Reading a nanobody interface with a Stenotrophomonas DUF5666 protein

The starting design is a 124-residue nanobody that sits across strands and loops of its target, a DUF5666 domain-containing protein from Stenotrophomonas.

Target sequence: MLIVTLVTLLAACSQGPRGTYSDSAQLLRYTFEADGKASVSLLGQVQQARYVREGDTVTVHVPGSEGEPVAFTVNEDGSLQGPMGVRLEQMKP

Starting nanobody: ELQLVESGGGLVQAGGSLTVSCAASGRTFSIALIGWSRQAPGKERELVAGIYSNGQTLYADSVKGRFTISRDNAKNTLYLQMNSLKPEDTAMYYCAAYTRIITSGGGRLLKYYWGQGTQVTVSG

Predicted complex (target, then binder):
Amino acid sequence: MLIVTLVTLLAACSQGPRGTYSDSAQLLRYTFEADGKASVSLLGQVQQARYVREGDTVTVHVPGSEGEPVAFTVNEDGSLQGPMGVRLEQMKP
Amino acid sequence: ELQLVESGGGLVQAGGSLTVSCAASGRTFSIALIGWSRQAPGKERELVAGIYSNGQTLYADSVKGRFTISRDNAKNTLYLQMNSLKPEDTAMYYCAAYTRIITSGGGRLLKYYWGQGTQVTVSG
């Protein structure tokens, strides 16, 4: 019982953010999927990416190595604080 | 390489107004979002106002109705008009840009640039 409960909690906590997060204008969007897959949409143009979560930090990297990874801080309310101080909130389907 | 230089900061009394400017120079990139962020001591940086390349603007709730962002493309200059200033608007104000660059392999990346900041201090 306890071990199964602990594993379930750890699995939920180890999953990165899931779903699509956007600014209030819905022009900058980050989508997080399973297995470290992500995408960024800016002004309707989509680019595939990867992400890693370490604690409250989510780092998004676009393959190609010439750009800097983009780091987000996960706020207590579940929103993401990102580049330029942009606050991204989870979109409802 | 894109360079962003802020100016126009200073000391102002509560209720007053101030305009800060950001001059953009250097190698031009495809700027997708440009705007103003601020950081007070001990606080996280927050976006104050931005303009997307399609002309749409974005404001933090705390400044809506008081601050106006604009740009003069002929001068490559971004402005933030700050009216009805409050002591809580005291911060270092940074011009920042989110750009698209084209890699040597033909891909696209998002790259982010900051200026050095200009201090705005609002005394009560």

The binder's three variable loops, CDR1 to CDR3, meet around target Leu42, while framework and loop residues surround target Met84. Numbering runs sequentially along each chain, not by an antibody scheme. Every structure and outcome here is a computed prediction, not a laboratory measurement. Each round tests one swap in the binder against the reference, the best design so far.

Q: Does glutamine 56 to leucine, in CDR2, strengthen binding?

A: No, predicted binding gets weaker. Glutamine rests against target Leu27, but the variant cannot be placed reliably, so its contacts offer no explanation.

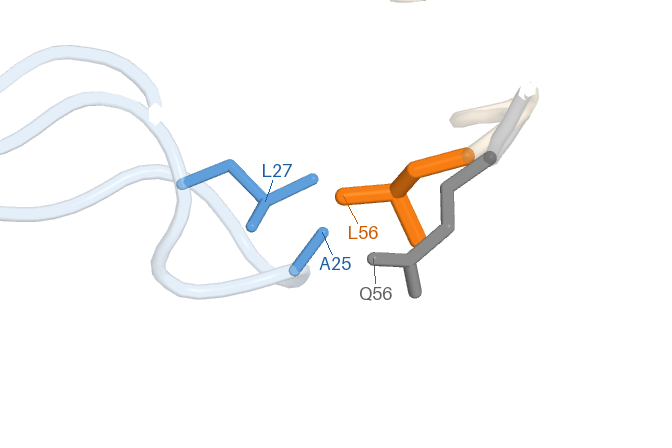
Glutamine 56 to leucine, laid onto the earlier design's pose, with the old side chain gray, the new one orange, and target Ala25 and Leu27 blue. Only one of the repeated predictions is pictured each time, with dashes for its possible hydrogen bonds; the text counts only contacts that most of the models share.

Q: Which binds more tightly, the reference or the CDR1 variant alanine 32 to isoleucine?

A: Neither; they look equivalent in the prediction. Isoleucine keeps alanine's contact with target Leu42 and adds Leu43, but binder Tyr52 loses Leu42, perhaps cancelling the gain.

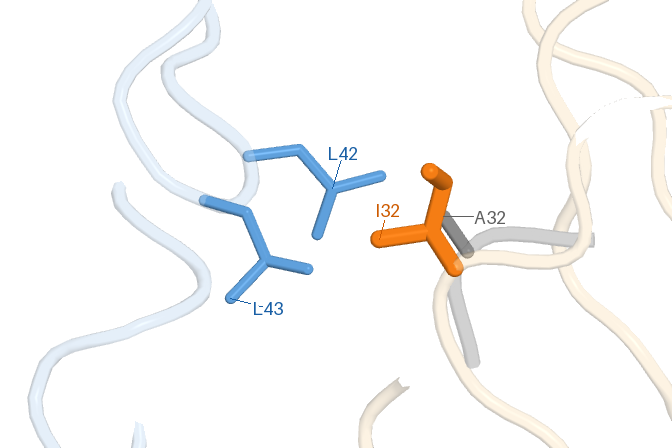
Alanine 32 to isoleucine, beside target Leu42 and Leu43.

Q: Is arginine 108 to phenylalanine, in CDR3, worth pursuing?

A: Yes, it is predicted to bind far better and becomes the reference. Arginine's hydrogen bond to target Gln45 gives way to packing across Val40, Leu42, Gln45, Val46 and Gln47, while the backbone hydrogen bond to Gln47 survives. This partly greasy strand surface appears to suit a flat, nonpolar ring.

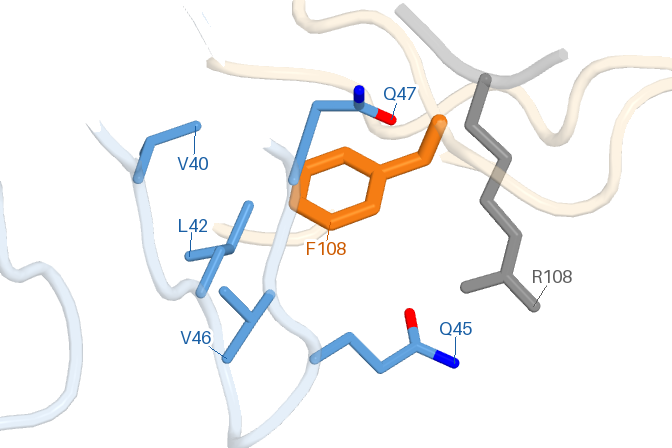
Arginine 108 to phenylalanine, with target Val40, Leu42, Gln45, Val46 and Gln47.

Q: Does tyrosine 52 to arginine, in CDR2, reduce the binder's hold?

A: Yes, the modelled hold is greatly reduced. Tyrosine hydrogen-bonds to target Asp23 and lies against Leu27 and Leu43. The variant has no dependable structure, but a charged group plausibly suits those leucines poorly.

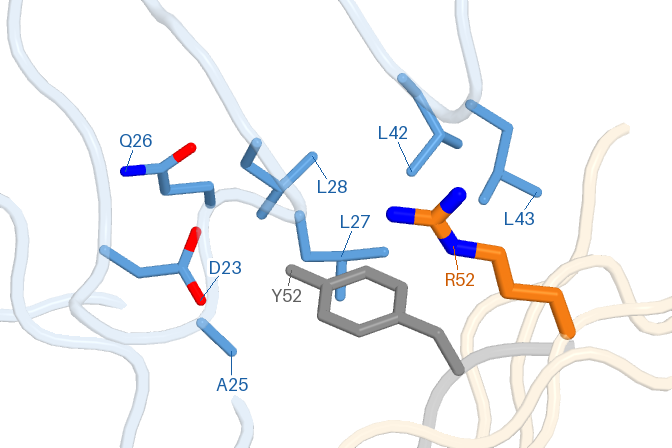
Tyrosine 52 to arginine, near target Asp23, Leu27 and Leu43.

Q: Does arginine 100 to asparagine, in CDR3, give the target a stronger partner?

A: No, a weaker one is predicted. Arginine lies along target Leu42 and hydrogen-bonds to its backbone and to Gln45. Asparagine only grazes Leu42 and is probably too short.

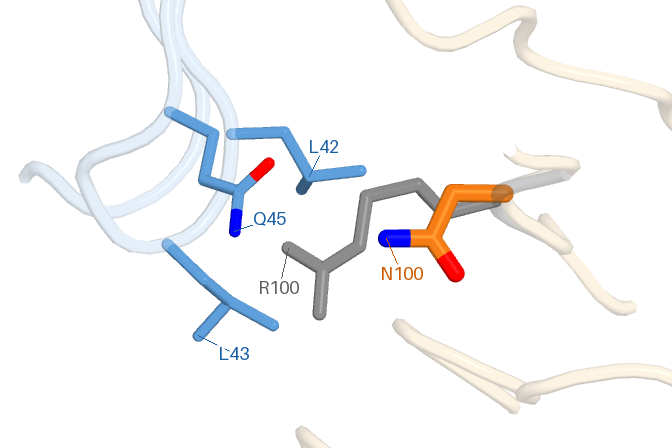
Arginine 100 to asparagine, with target Leu42, Leu43 and Gln45.

Q: Does glycine 35 to glutamate, in CDR1, strengthen binding?

A: No, computed binding gets much weaker. Glycine just brushes target Met84, and glutamate scarcely reaches Val86. Although new contacts form elsewhere, binder Leu33 and Leu47 lose theirs with Met84. An acidic group in this nonpolar spot is the likely cost.

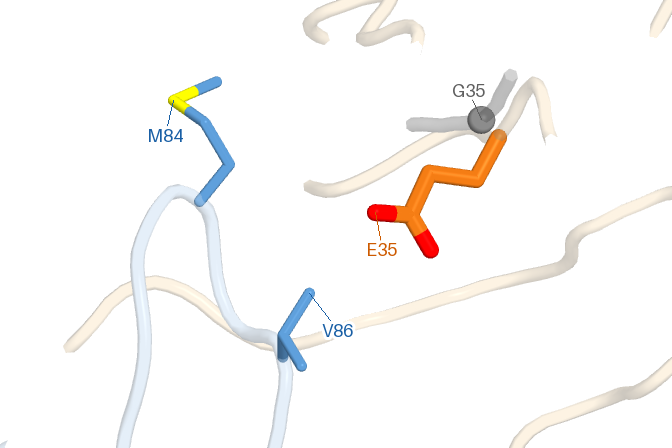
Glycine 35 to glutamate, beside target Met84 and Val86.

Q: Compare arginine 100 to methionine with the reference: which binds more tightly?

A: Neither, by prediction. Methionine gives up arginine's hydrogen bonds but lies against target Leu42 and Gln45. Set beside asparagine, this suggests that a long, flexible chain matters more than charge.

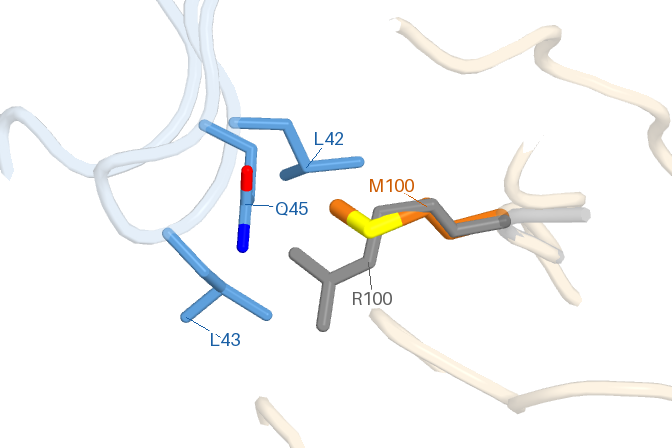
Arginine 100 to methionine, with target Leu42, Leu43 and Gln45.

Q: Is leucine 58 to serine, in CDR2, worth pursuing?

A: No, it is expected to bind far worse. Leucine covers target Ala25, whereas serine merely skims Ser24. That loop seems to need a larger nonpolar neighbour.

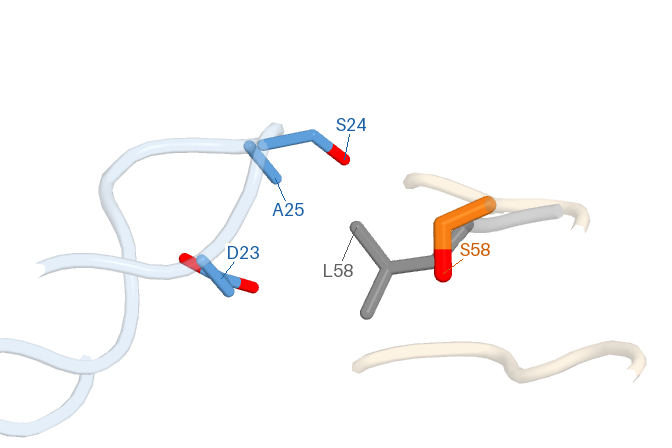
Leucine 58 to serine, near target Asp23, Ser24 and Ala25.

Q: Does phenylalanine 108 to tryptophan loosen the binder's hold?

A: No, the predicted hold is about the same, and phenylalanine stays. Tryptophan covers the same target residues and keeps the backbone bond to Gln47, so the larger ring apparently adds little.

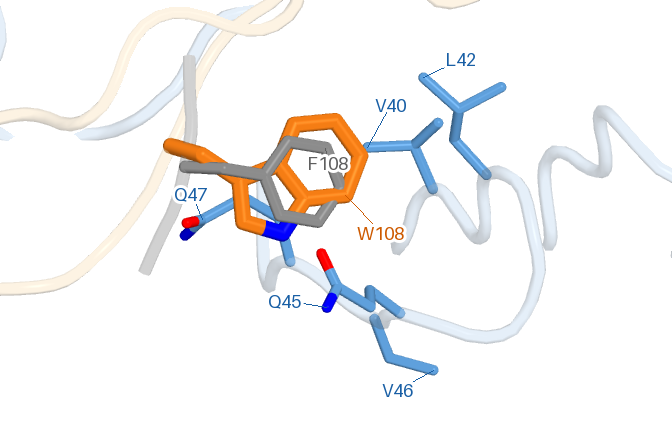
Phenylalanine 108 to tryptophan, with target Val40, Leu42, Gln45, Val46 and Gln47.

Q: Would leucine 33 to lysine, in CDR1, make a stronger partner?

A: No, a far weaker one in the prediction. Lysine trades leucine's packing against target Met84 for a salt bridge with Asp23, and binder Leu47 loses its contacts with target Met84 and Val86. The charge pair seems poor compensation for disturbing this nonpolar patch.

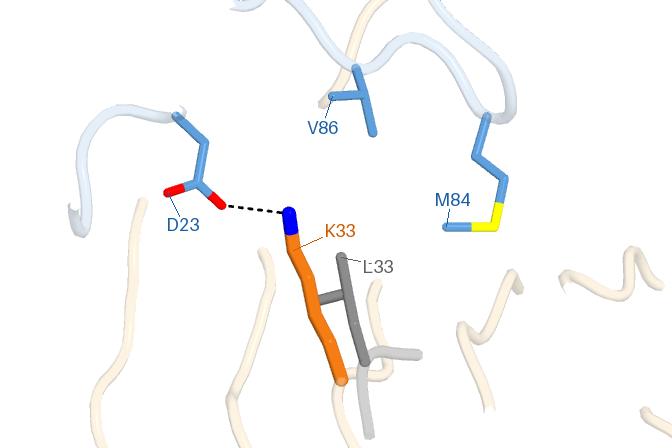
Leucine 33 to lysine, with target Asp23, Met84 and Val86.

Q: Does leucine 109 to tyrosine, in CDR3, strengthen binding?

A: Yes, it strengthens predicted binding and is carried forward. Both side chains touch target Val62, Ser65 and Gly67, so the contacts alone do not explain the gain. A broad ring may cover that surface more fully.

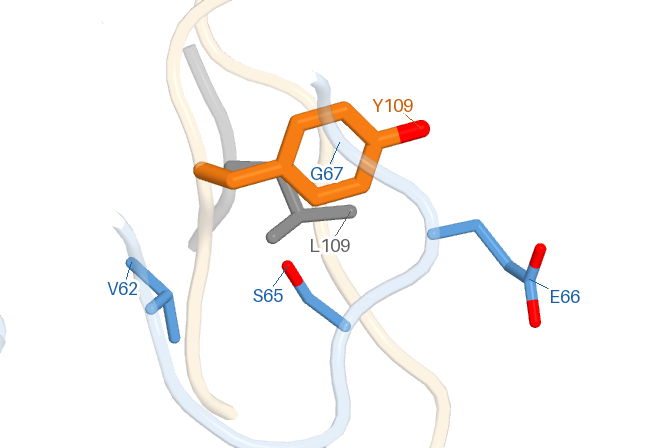
Leucine 109 to tyrosine, near target Val62, Ser65, Glu66 and Gly67.

Q: Which binds more tightly, leucine 33 to tyrosine or the reference?

A: Neither; they are computed to be about equal. Unlike lysine, tyrosine preserves the packing against target Met84, which may be what this position needs. Binder Leu47 loses its Met84 contacts, while binder Tyr52 and Tyr98 gain contact with target Leu42.

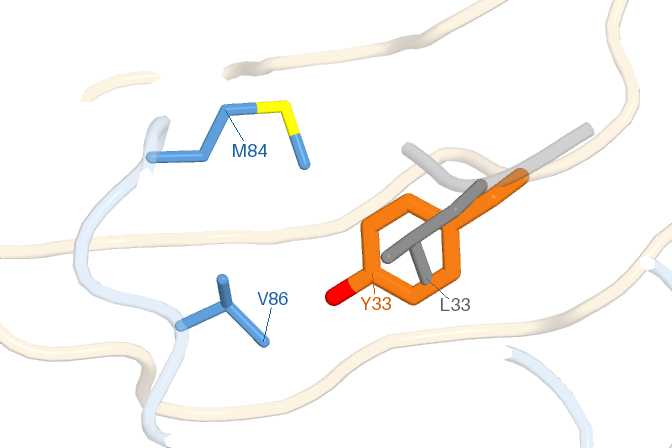
Leucine 33 to tyrosine, beside target Met84 and Val86.

Q: Is arginine 100 to tyrosine worth pursuing?

A: No, it is predicted to bind worse. Tyrosine still meets target Leu42 but loses the hydrogen bond to its backbone. Since methionine manages without that bond, the stiff ring is the likelier problem.

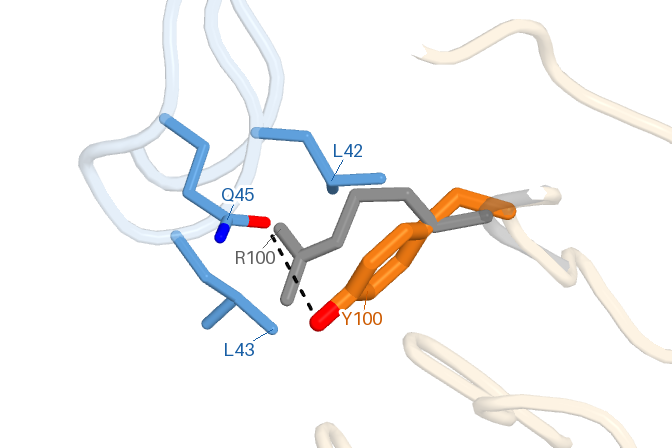
Arginine 100 to tyrosine, with target Leu42, Leu43 and Gln45.

Q: Does leucine 110 to phenylalanine, in CDR3, reduce the hold?

A: Yes, the modelled hold is reduced. Phenylalanine keeps leucine's contact with target Leu42 and adds Val40, which leaves the loss unexplained. Touching more residues need not mean fitting better.

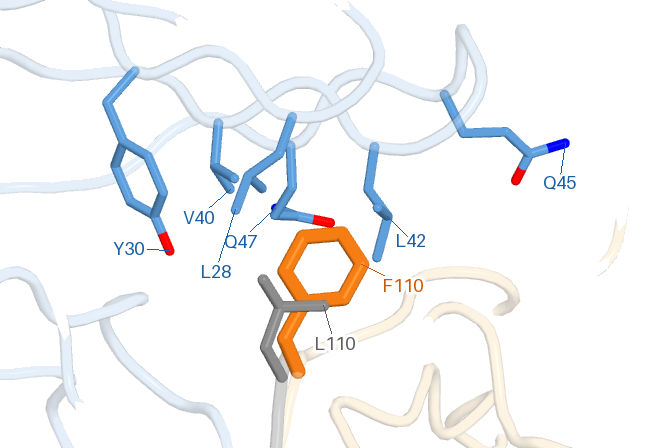
Leucine 110 to phenylalanine, near target Val40 and Leu42.

Q: Does tyrosine 52 to isoleucine give the target a stronger partner?

A: No, a much weaker one is predicted. Isoleucine retains target Leu27 but loses Leu43 and the hydrogen bond to Asp23, and binder Leu47 also sheds contacts. Together with arginine's result, this suggests the site favors a ring with a polar tip.

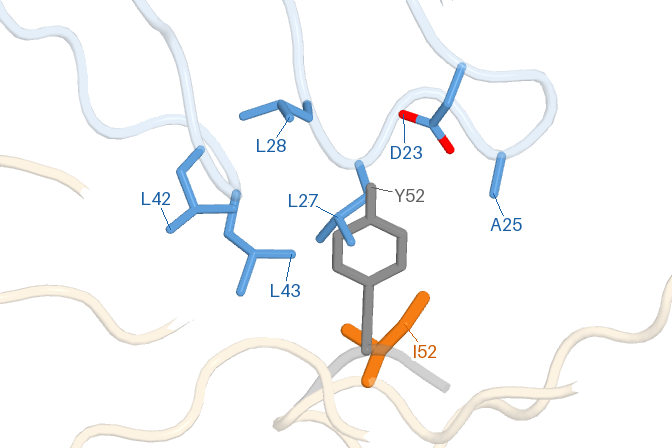
Tyrosine 52 to isoleucine, near target Asp23, Leu27 and Leu43.

Q: Does tyrosine 112 to phenylalanine, in CDR3, strengthen binding?

A: No, computed binding stays about the same. Either ring rests on target Pro83, so the hydroxyl looks dispensable.

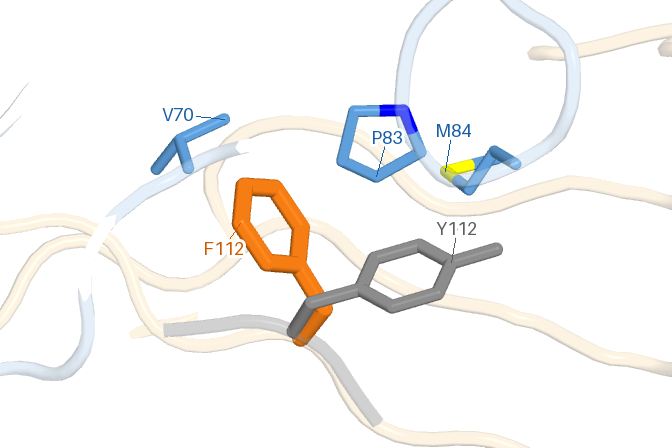
Tyrosine 112 to phenylalanine, with target Val70, Pro83 and Met84.

Q: Compare tyrosine 98 to glutamine, in CDR3, with the reference: which binds more tightly?

A: The variant is predicted to, and it becomes the reference. Tyrosine touches target Leu28, Pro83 and Met84 and hydrogen-bonds to Tyr30, whereas glutamine simply meets Leu42. Nearby, binder Tyr109 shifts toward target Glu66, binder Tyr112 gains target Val70, and binder Leu110 leaves Leu42. The loop may settle better, but the contacts give no clear reason.

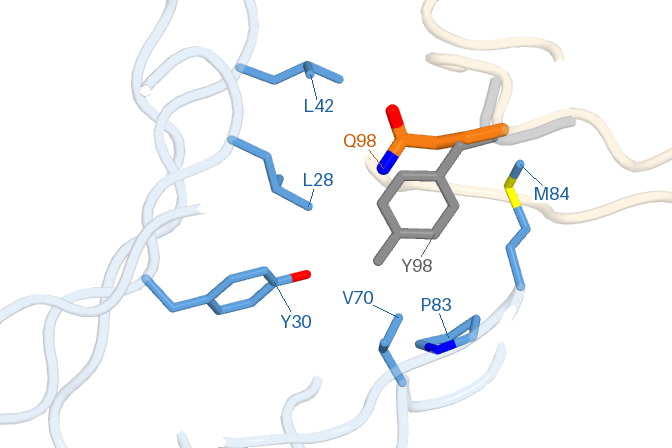
Tyrosine 98 to glutamine, with target Leu28, Tyr30, Leu42, Pro83 and Met84.

Q: Is glycine 35 to tyrosine worth pursuing?

A: Not for predicted binding, which is essentially unchanged. Where glycine hardly reaches the target, tyrosine hydrogen-bonds to the backbone of Pro83 and Met84 and presses against Met84 and Val86. Binder Leu33 and Leu47 lose Met84, as they do with glutamate, but tyrosine seems to replace what it displaces.

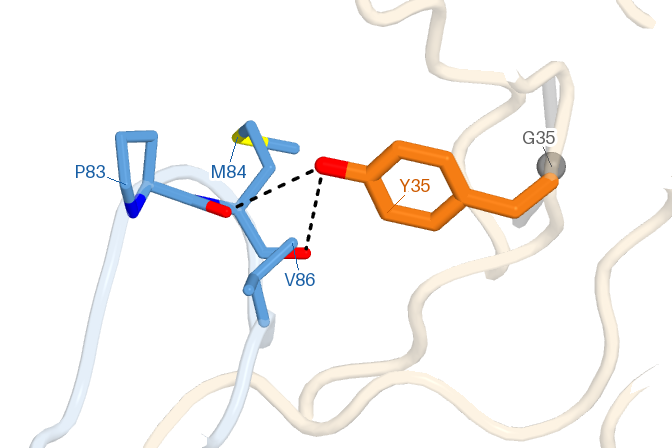
Glycine 35 to tyrosine, beside target Pro83, Met84 and Val86.

Q: Does glutamine 98 to isoleucine loosen the hold?

A: Yes, the predicted hold is reduced. The side chain's contact moves from target Leu42 to Met84, while binder Leu33 loses its packing there and binder Leu47 its backbone bond to Met84. Tyrosine at 98 also touches Met84, so this position may do best leaving it to other residues.

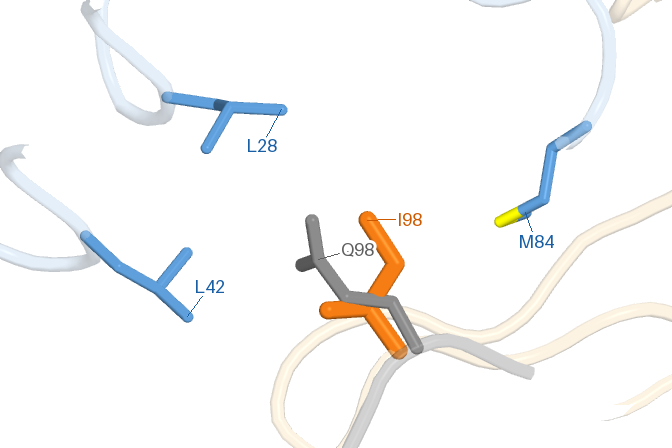
Glutamine 98 to isoleucine, with target Leu28, Leu42 and Met84.

The best design overall carries arginine 108 to phenylalanine, leucine 109 to tyrosine and tyrosine 98 to glutamine. It is predicted to bind far better than the start, and its interface is modelled with confidence.

Final sequence: ELQLVESGGGLVQAGGSLTVSCAASGRTFSIALIGWSRQAPGKERELVAGIYSNGQTLYADSVKGRFTISRDNAKNTLYLQMNSLKPEDTAMYYCAAQTRIITSGGGFYLKYYWGQGTQVTVSG

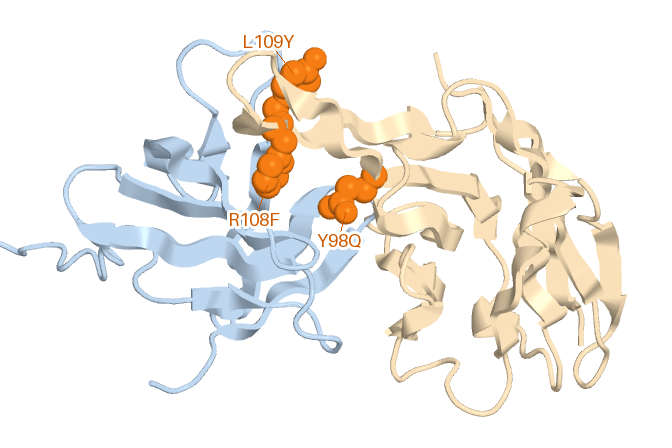
The final complex, with the target pale blue, the binder pale orange, and the side chains that differ from the start as orange spheres.

On the target's strand surface around Val40 and Leu42, the predictions favor an aromatic ring at binder position 108, either phenylalanine or tryptophan, and a long, flexible arginine or methionine at 100. Elsewhere in CDR3 they prefer tyrosine to leucine at 109, and glutamine to tyrosine or isoleucine at 98. Tyrosine and phenylalanine serve equally at 112.

Along the target loop from Asp23 to Leu27, they favor binder Tyr52, which both packs and hydrogen-bonds, and the nonpolar bulk of binder Leu58. Around target Met84 they favor uncharged packing, with leucine or tyrosine at binder position 33; in the final design, framework Leu47 adds backbone hydrogen bonds there.

The predictions argue against charged residues at binder positions 33 and 35, losing the ring at 52, short polar side chains at 58 and 100, and bulky rings at 100 and 110.